# Substitutions in a minibinder against a DUF1643 domain-containing protein

The target was a DUF1643 domain-containing protein from Actinomycetota.

Target sequence: MAVNQLRLLAVLLNPPRSTSGARTLGAVQRAAAVLGFGDLTIANLFADRTMDVIELNHLDSHSPWPANQSQIATQLSLADGVLAGWGVAGASGAFRCERARRAQWLYTAAAAAGHETIWMVGGEPRHPSRWHQFVADAHGRTPGGSFEERLAHVLVAVPTPAPAAGRTPLPAAVSPRAQLGEKRPTRPVARSL

Starting binder: SRLDDAYQRYFAAEQAYYRYWTETGGNRTGEQRRELRRLDSIDDAAYKAYRRAKRAARREGRR

Folding the sequences together gives this model.
């Protein structure tokens, strides 16, 4: 019998790489641990590793987005929780619009897979590379303590946003999973910290 | 499609890297660091193959 089967799917912007990628992965793993997930999977809204503002403004319509959607949907079906971290800042119109479009698809797919809430740092899909700065004392909301302690105070289970195209019926599957009943706790982090 | 297949192999290579990274977290041994570099190299090769497939699909779409 597997001991810890709770899996967090973290959906980021681009695949984390090199030294900055190690910081991103470390932050997300700490969030998973704080939230009580013993397994972590990473997916990304954009498959290309390096995207600057210029590349994003010339977004390639031949991207592998349909195949990426298929992989993300599979990971959503296997996950016990979802964390959104693709970033809130955006400098350009084309990139901002495409990121928003892919994020909206992610919300729709998460709801379809039965995720009633999505974890976000400070209630927005802030990118993990910015979490240390977000919890810093300069923002007036950080008590002393470790990064993990500060992160625990700002991790929020946000209701999964509704599809922009109208009313999607609420999935009955967000109710208890009566068949097994143990892989999707009703409130995985509702416990006091 | 060839692009979809290349993407799937790239995605799998990334997942193998992330899995090993999470399983060995903390104080990695020299052996574990070498294995991470090996998985990273496989992931990089898969990414380059995916980028080649993407460029090929773009050329076909422009014709």
């Amino acid at each position: 019998m597997a001991v810890n089967q709770l899996r967090l799917l973290a959906v980021l912007l681009n695949p984390p790489r090199s030294t900055s990628g190690a910081r991103t992965l470390g932050a997300v793993q700490r969030a998973a641990a704080v939230l009580g997930f013993g397994d972590l999977t990473i997916a990304n809204l954009f498959a290309d590793r390096t995207m600057d503002v210029i590349e994003l403004n010339h977004l390639d319509s031949h991207s592998p987005w349909p195949a990426n959607q298929s992989q993300i949907a599979t990971q959503l079906s296997l996950a016990d929780g979802v964390l959104a971290g693709w970033g809130v800042a955006g400098a350009s119109g084309a990139f901002r619009c495409e990121r928003a479009r892919r994020a909206q698809w992610l919300y729709t797919a998460a709801a379809a897979a039965g995720h009633e809430t999505i974890w976000m740092v400070g209630g927005e899909p802030r990118h993990p590379s910015r979490w240390h700065q977000f919890v810093a004392d300069a923002h007036g909301r950080t008590p002393g303590g470790s990064f993990e302690e500060r992160l625990a105070h700002v991790l929020v289970a946000v209701p999964t946003p509704a599809p922009a195209a109208g009313r999607t019926p609420l999935p009955a599957a967000v109710s208890p999973r009566a068949q097994l009943g143990e892989k999707r706790p009703t409130r995985p982090v509702a416990r006091s910290l | 499609s060839r692009l979809d297949d290349a993407y799937q192999r790239y995605f799998a290579a990334e997942q193998a890297y992330y899995r090993y990274w999470t399983e060995t977290g903390g104080n990695r041994t020299g052996e574990q660091r070498r294995e991470l570099r090996r998985l990273d190299s496989i992931d990089d090769a898969a990414y380059k193959a995916y980028r080649r497939a993407k460029r090929a699909a773009r050329r076909e779409g422009r014709r």

All structures here were modeled, and every effect on binding is a prediction rather than a measurement.

## Round 1: Q8N

After Q8N, the binder showed a predicted gain in affinity over the starting design. In the binder's first helix, the shorter Asn8 kept Gln8's hydrogen bond to target Gln71 but gave up the packing against it. Binder Asp44 also lost its salt bridge to target Arg17, so the contacts did not explain the gain. This variant became the reference, the design to which subsequent substitutions were made.

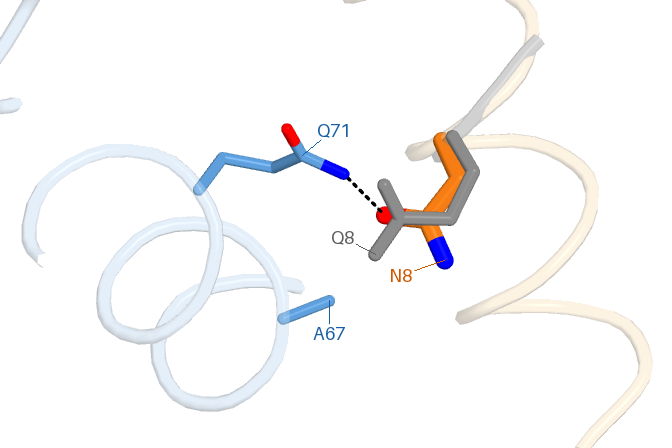
Q8N near target Ala67 and Gln71, with the old side chain gray, the new one orange and target residues blue. Only one of the repeated predictions is pictured each time, with dashes for its possible hydrogen bonds; some don't hold up in repeat predictions, and the text doesn't count them.

## Round 2: D4S + D44N + Y47F

Versus the reference, D4S + D44N + Y47F was probably the weaker binder. Binder Ser4 only grazed target Ala67, where Asp4 had packed. In the second helix, Asn44 reduced a salt bridge with target Arg49 to a hydrogen bond. Phe47 still lay against Arg49 but lacked Tyr47's hydrogen bond to its backbone and contact with target Asp48. This round could not apportion the loss, and the set was dropped.

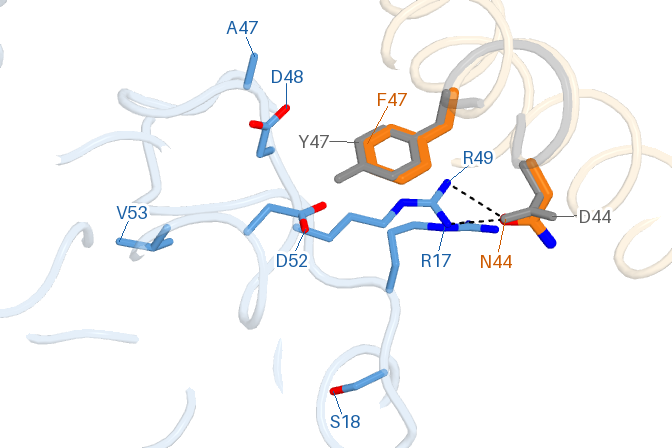
Y47F and D44N with target Arg17, Asp48 and Arg49.

## Round 3: Y47P

Y47P behaved in the model as a severely compromised binder and was discarded. No reliable bound arrangement emerged. Proline probably both disrupted the binder's second helix and removed the ring that had rested on the target's Asp48–Arg49 loop.

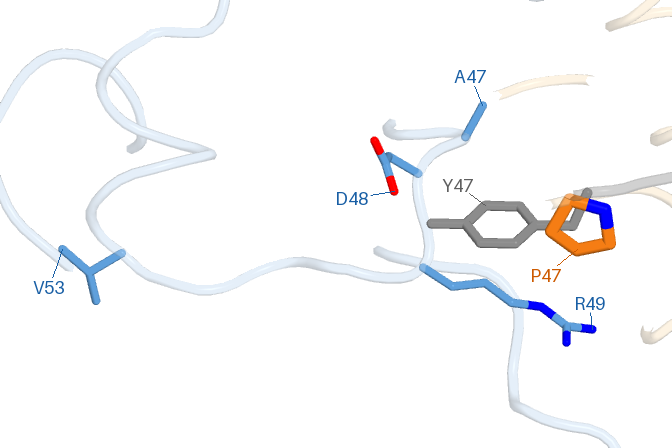
Y47P beside target Ala47, Asp48 and Arg49.

## Round 4: F11Y

Next to the reference, F11Y was predicted to bind about equally well. Binder Phe11 had rested against Gln71 and Gln75 on a target helix. Tyr11 kept the former contact and hydrogen-bonded to Gln75, a natural pairing of hydroxyl and amide, but without evident net benefit. The reference stayed.

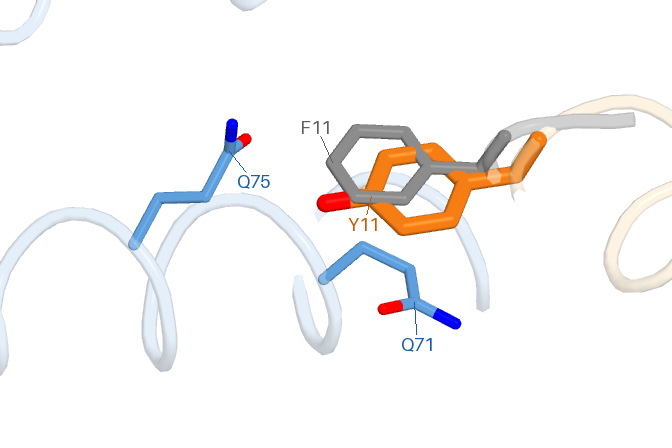
F11Y with target Gln71 and Gln75.

## Round 5: R58Q

According to the prediction, R58Q bound much as the reference did, and it was not kept. Near the end of the binder's second helix, Arg58 had packed and formed a salt bridge with target Asp60, whereas Gln58 leaned on target His62. That charge pair seemed dispensable.

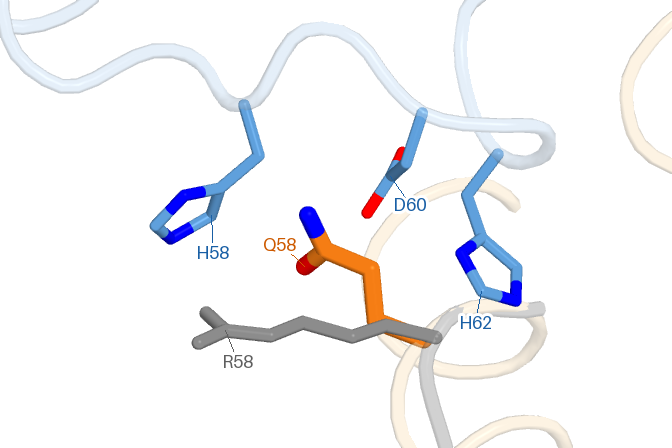
R58Q near target Asp60 and His62.

## Round 6: Y47E

The modeled interface after Y47E was plausibly far less stable. Binder Glu47 formed a salt bridge with target Arg17 but abandoned Tyr47's contacts with target Asp48 and Arg49. Binder Tyr10 also lost its hydrogen bond to the backbone of target Ala47. A charge pair apparently could not replace the tyrosine's fit, and the substitution was dropped.

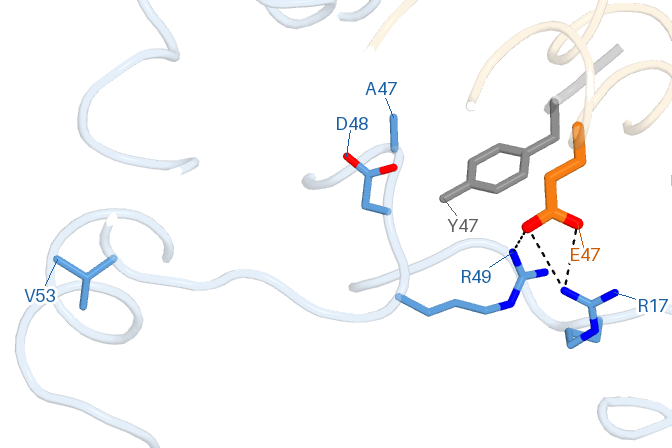
Y47E with target Arg17, Asp48 and Arg49.

## Round 7: D40E

After D40E, predicted affinity was roughly on par with the reference, which was retained. Asp40, in the binder's second helix, had made no persistent target contact. The longer Glu40 reached target Ser18 with a hydrogen bond, perhaps worth little where water could serve as partner instead.

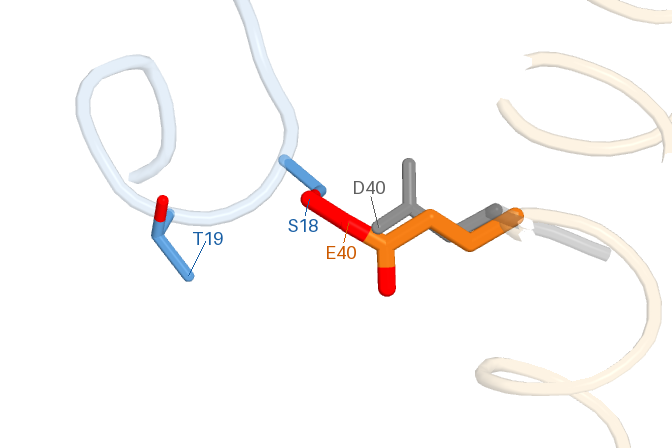
D40E near target Ser18 and Thr19.

## Round 8: Y47F

Versus the reference, Y47F was probably the weaker binder and was set aside. The binder's ring stayed against target Arg49, but the backbone hydrogen bond and the contact with target Asp48 disappeared. Removing the hydroxyl alone thus incurred a penalty, which could also have accounted for round 2.

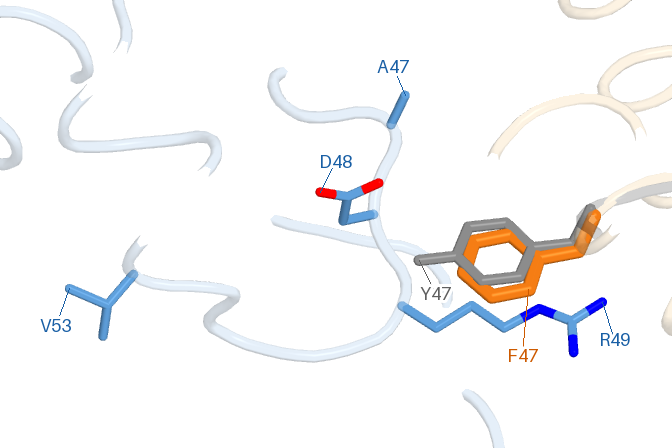
Y47F beside target Asp48, Arg49 and Val53.

## Round 9: L3W + G25H + Y50T

L3W + G25H + Y50T behaved computationally as a compromised binder and was not kept. Binder Trp3 settled against target Ser63 and Pro64, which Leu3 had only brushed, and His25, in the binder's loop, skimmed target Gln29. Thr50 gave up Tyr50's packing with target Ala47, Asp48 and Pro64 and its hydrogen bond to Asp48. Binder Lys54 lost its salt bridge to Asp48 too. Removing Tyr50 was a likely cause, though it was not tested alone.

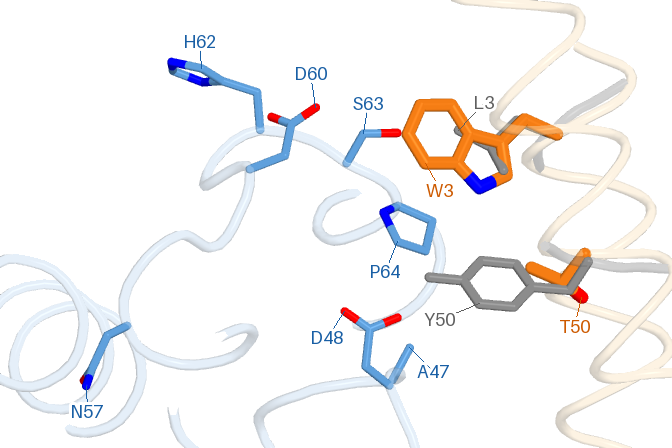
L3W and Y50T with target Asp48, Ser63 and Pro64.

## Round 10: Y47W

Next to the reference, Y47W was predicted to bind far worse and was discarded. Binder Trp47 retained packing with target Arg49 but lost the backbone hydrogen bond and the contact with target Asp48. Phenylalanine had lost the same interactions at less cost, suggesting that the bulkier indole also fitted poorly.

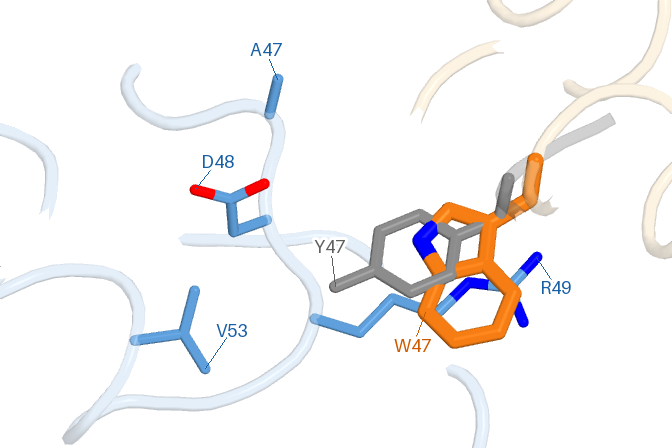
Y47W beside target Asp48, Arg49 and Val53.

## Round 11: L3F + Y7F + D44H

According to the prediction, L3F + Y7F + D44H bound about as well as the reference. Binder Phe3 made fuller contact than leucine with target His62, Ser63 and Pro64. Phe7 preserved Tyr7's packing but lost the hydrogen bond to target Asn68, while His44 gave up the salt bridge to target Arg49. Gains and losses may have canceled, and the reference stayed.

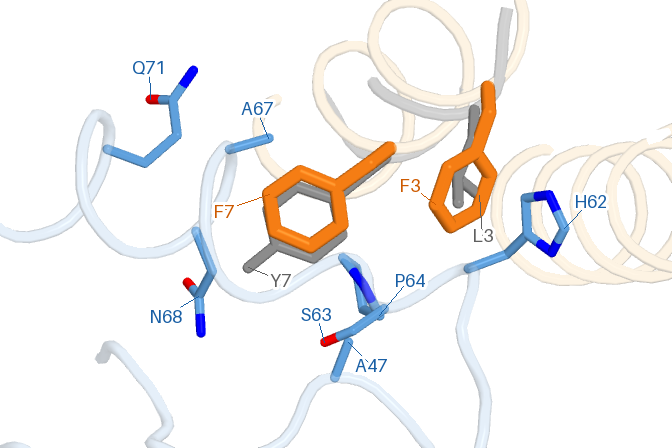
Y7F and L3F with target His62, Ser63, Pro64 and Asn68.

## Round 12: N8R

The modeled interface after N8R was plausibly much less stable, and the substitution was dropped. Binder Arg8 hardly reached target Gln71, to which Asn8 had hydrogen-bonded, and binder Trp21, Tyr50 and Arg58 each lost some packing. A long, charged side chain seemed less suited to this spot than a neutral amide.

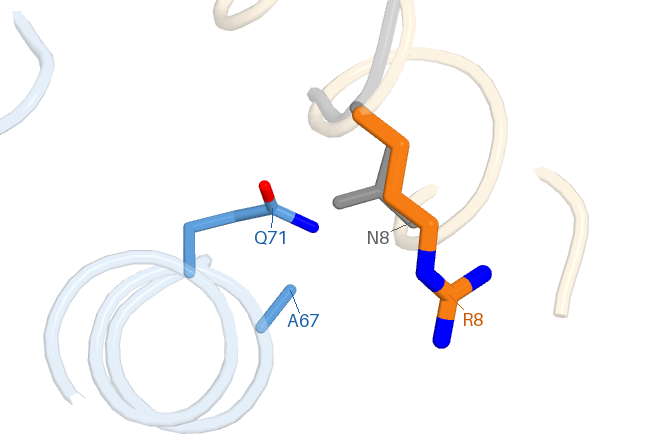
N8R near target Ala67 and Gln71.

## Round 13: E14W + Y17T + K54Q

After E14W + Y17T + K54Q, the binder showed a predicted loss in affinity, so the reference stood. Binder Trp14 lay against target Pro15 as Glu14 had, and Thr17 exchanged Tyr17's faint contact with target Leu25 for one with Ser18. Neutral Gln54 lost Lys54's salt bridge to target Asp48 and packing with target Asn57. Binder Tyr47's hydrogen bond to the target backbone also vanished. A weaker hold on the Asp48–Arg49 loop was plausible, but no substitution could be singled out.

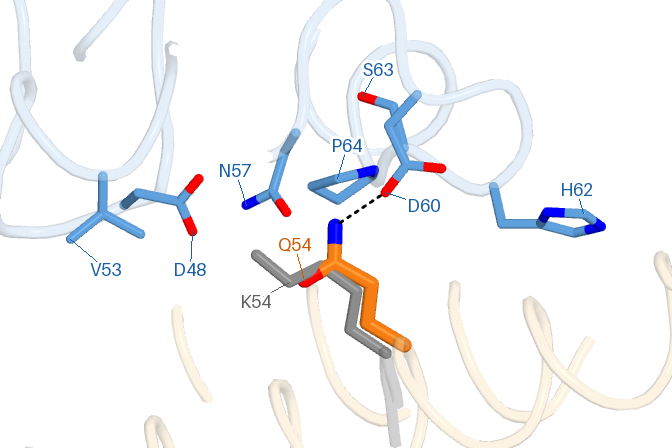
K54Q near target Asp48, Asn57 and Asp60.

## Round 14: W21Y

Versus the reference, W21Y was probably an equally good binder, and it was not adopted. Late in the binder's first helix, Trp21 had covered target Leu25, Gly26 and Gln29, while Tyr21 kept only Leu25. An aromatic ring against that hydrophobic residue may have sufficed.

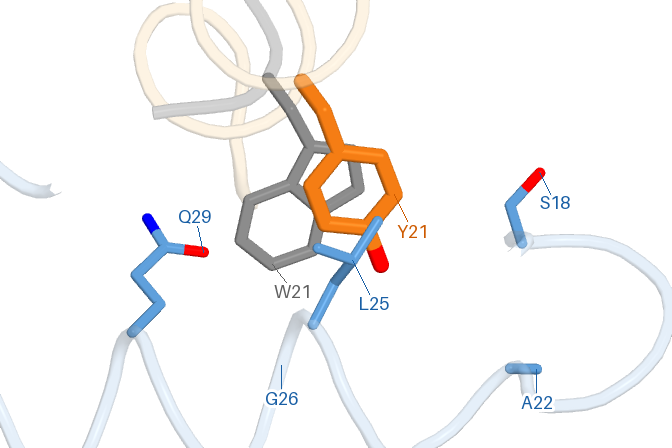
W21Y with target Leu25, Gly26 and Gln29.

## Round 15: L3A

L3A behaved in the model as a compromised binder and was dropped. Alanine lost binder Leu3's light contacts with target His62, Ser63 and Pro64, and the distant binder Thr22 lost its backbone hydrogen bond to target Gln29. Even loose coverage of the His62–Pro64 patch may have mattered.

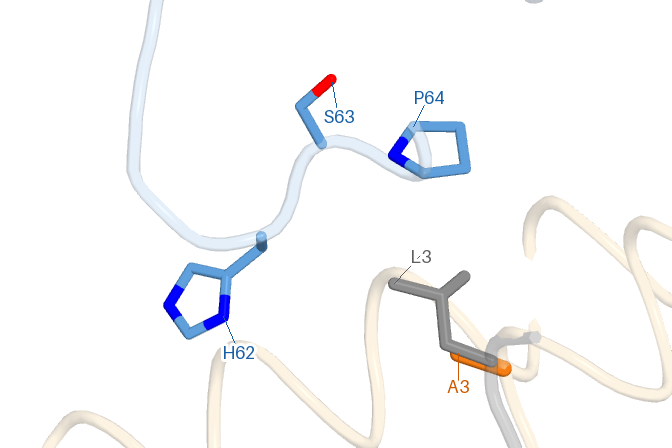
L3A near target His62, Ser63 and Pro64.

## Round 16: L3F + F11Y + R51K

Next to the reference, L3F + F11Y + R51K was predicted to bind better. Binder Phe3 packed against target His62, Ser63 and Pro64 more fully than leucine, and Tyr11 hydrogen-bonded to target Gln75. Lys51 formed a salt bridge with target Asp48, where Arg51 had had no lasting partner. Binder Tyr18 and Lys54 also gained polar links to target Asn44 and Asp52, respectively. F11Y alone had been neutral and the others were never isolated, so credit went to the combination, which became the reference.

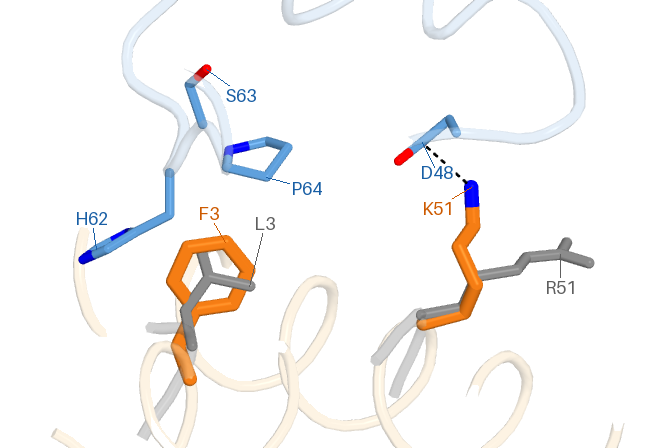
L3F and R51K with target Asp48, His62, Ser63 and Pro64.

## Round 17: E14Q

According to the prediction, E14Q bound much like the new reference, which was retained. Binder Gln14 kept Glu14's packing with target Pro15 but not its hydrogen bond to target Asn44. Neither that bond nor the charge appeared essential.

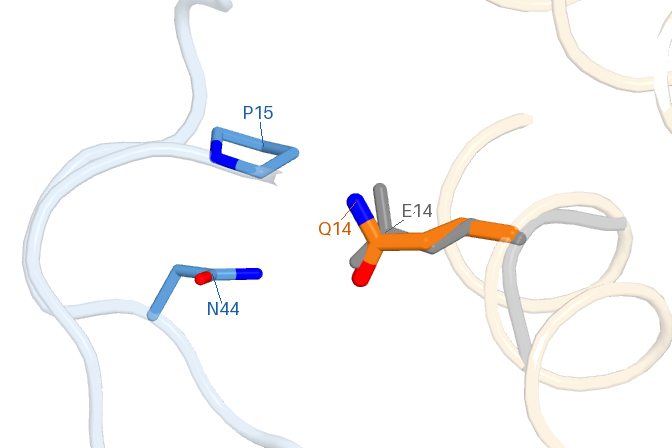
E14Q with target Pro15 and Asn44.

## Round 18: N8Q

The modeled interface after N8Q was plausibly about as stable as before, so Asn8 stayed. Binder Gln8 hydrogen-bonded to target Gln71, which Asn8 only grazed in this reference, while binder Lys54 and Arg58 lost salt bridges to target Asp52. Asparagine's advantage in round 1 thus seemed to depend on the surrounding sequence.

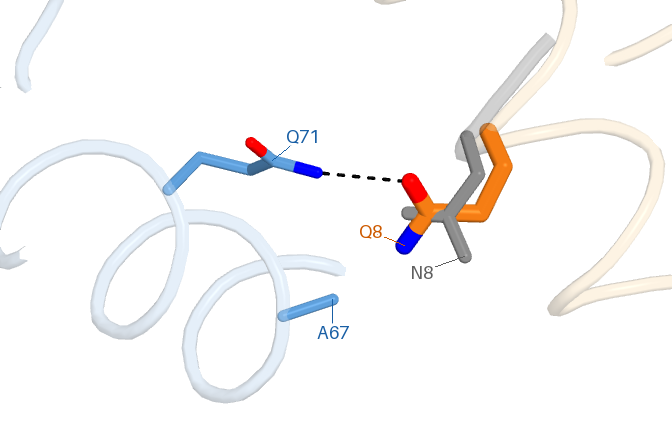
N8Q near target Ala67 and Gln71.

## The resulting design

The best design came from round 16 and carried L3F + Q8N + F11Y + R51K. It was predicted to bind far better than the starting design, with a confidently modeled interface.

Final binder: SRFDDAYNRYYAAEQAYYRYWTETGGNRTGEQRRELRRLDSIDDAAYKAYKRAKRAARREGRR

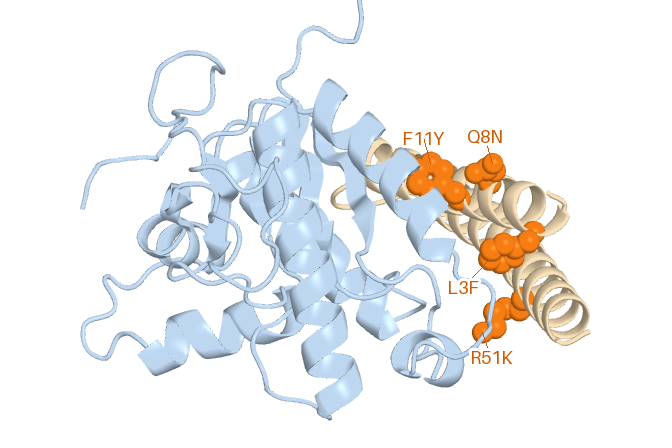
The final complex, with the target pale blue, the binder pale orange and side chains differing from the start as orange spheres.

## What the predictions favored

The clearest preference was for tyrosine at binder position 47, apparently because it combined ring packing with a hydrogen bond to the backbone of target Arg49. The favored design surrounded the same target loop with Tyr10 and Tyr50, placed Asp43 and Asp44 opposite target Arg49, and set Lys51 and Lys54 against target Asp48. These neighbors were not tested individually.

Along the binder's first helix, the predictions favored a sizable hydrophobic residue at position 3 over target His62–Pro64, a neutral amide at position 8 near target Gln71, and an aromatic at position 21 against target Leu25. Binder Tyr7, Tyr11 and Tyr18 paired packing with hydrogen bonds to target Asn68, Gln75 and Asn44, respectively. Positions 11, 14, 21, 40 and 58 tolerated the single substitutions tried.

The predictions argued against replacing binder Tyr47, placing arginine at position 8 or trimming position 3 to alanine, and more tentatively against losing Tyr50 or Lys54. An added hydrogen bond or salt bridge did not by itself ensure better predicted binding.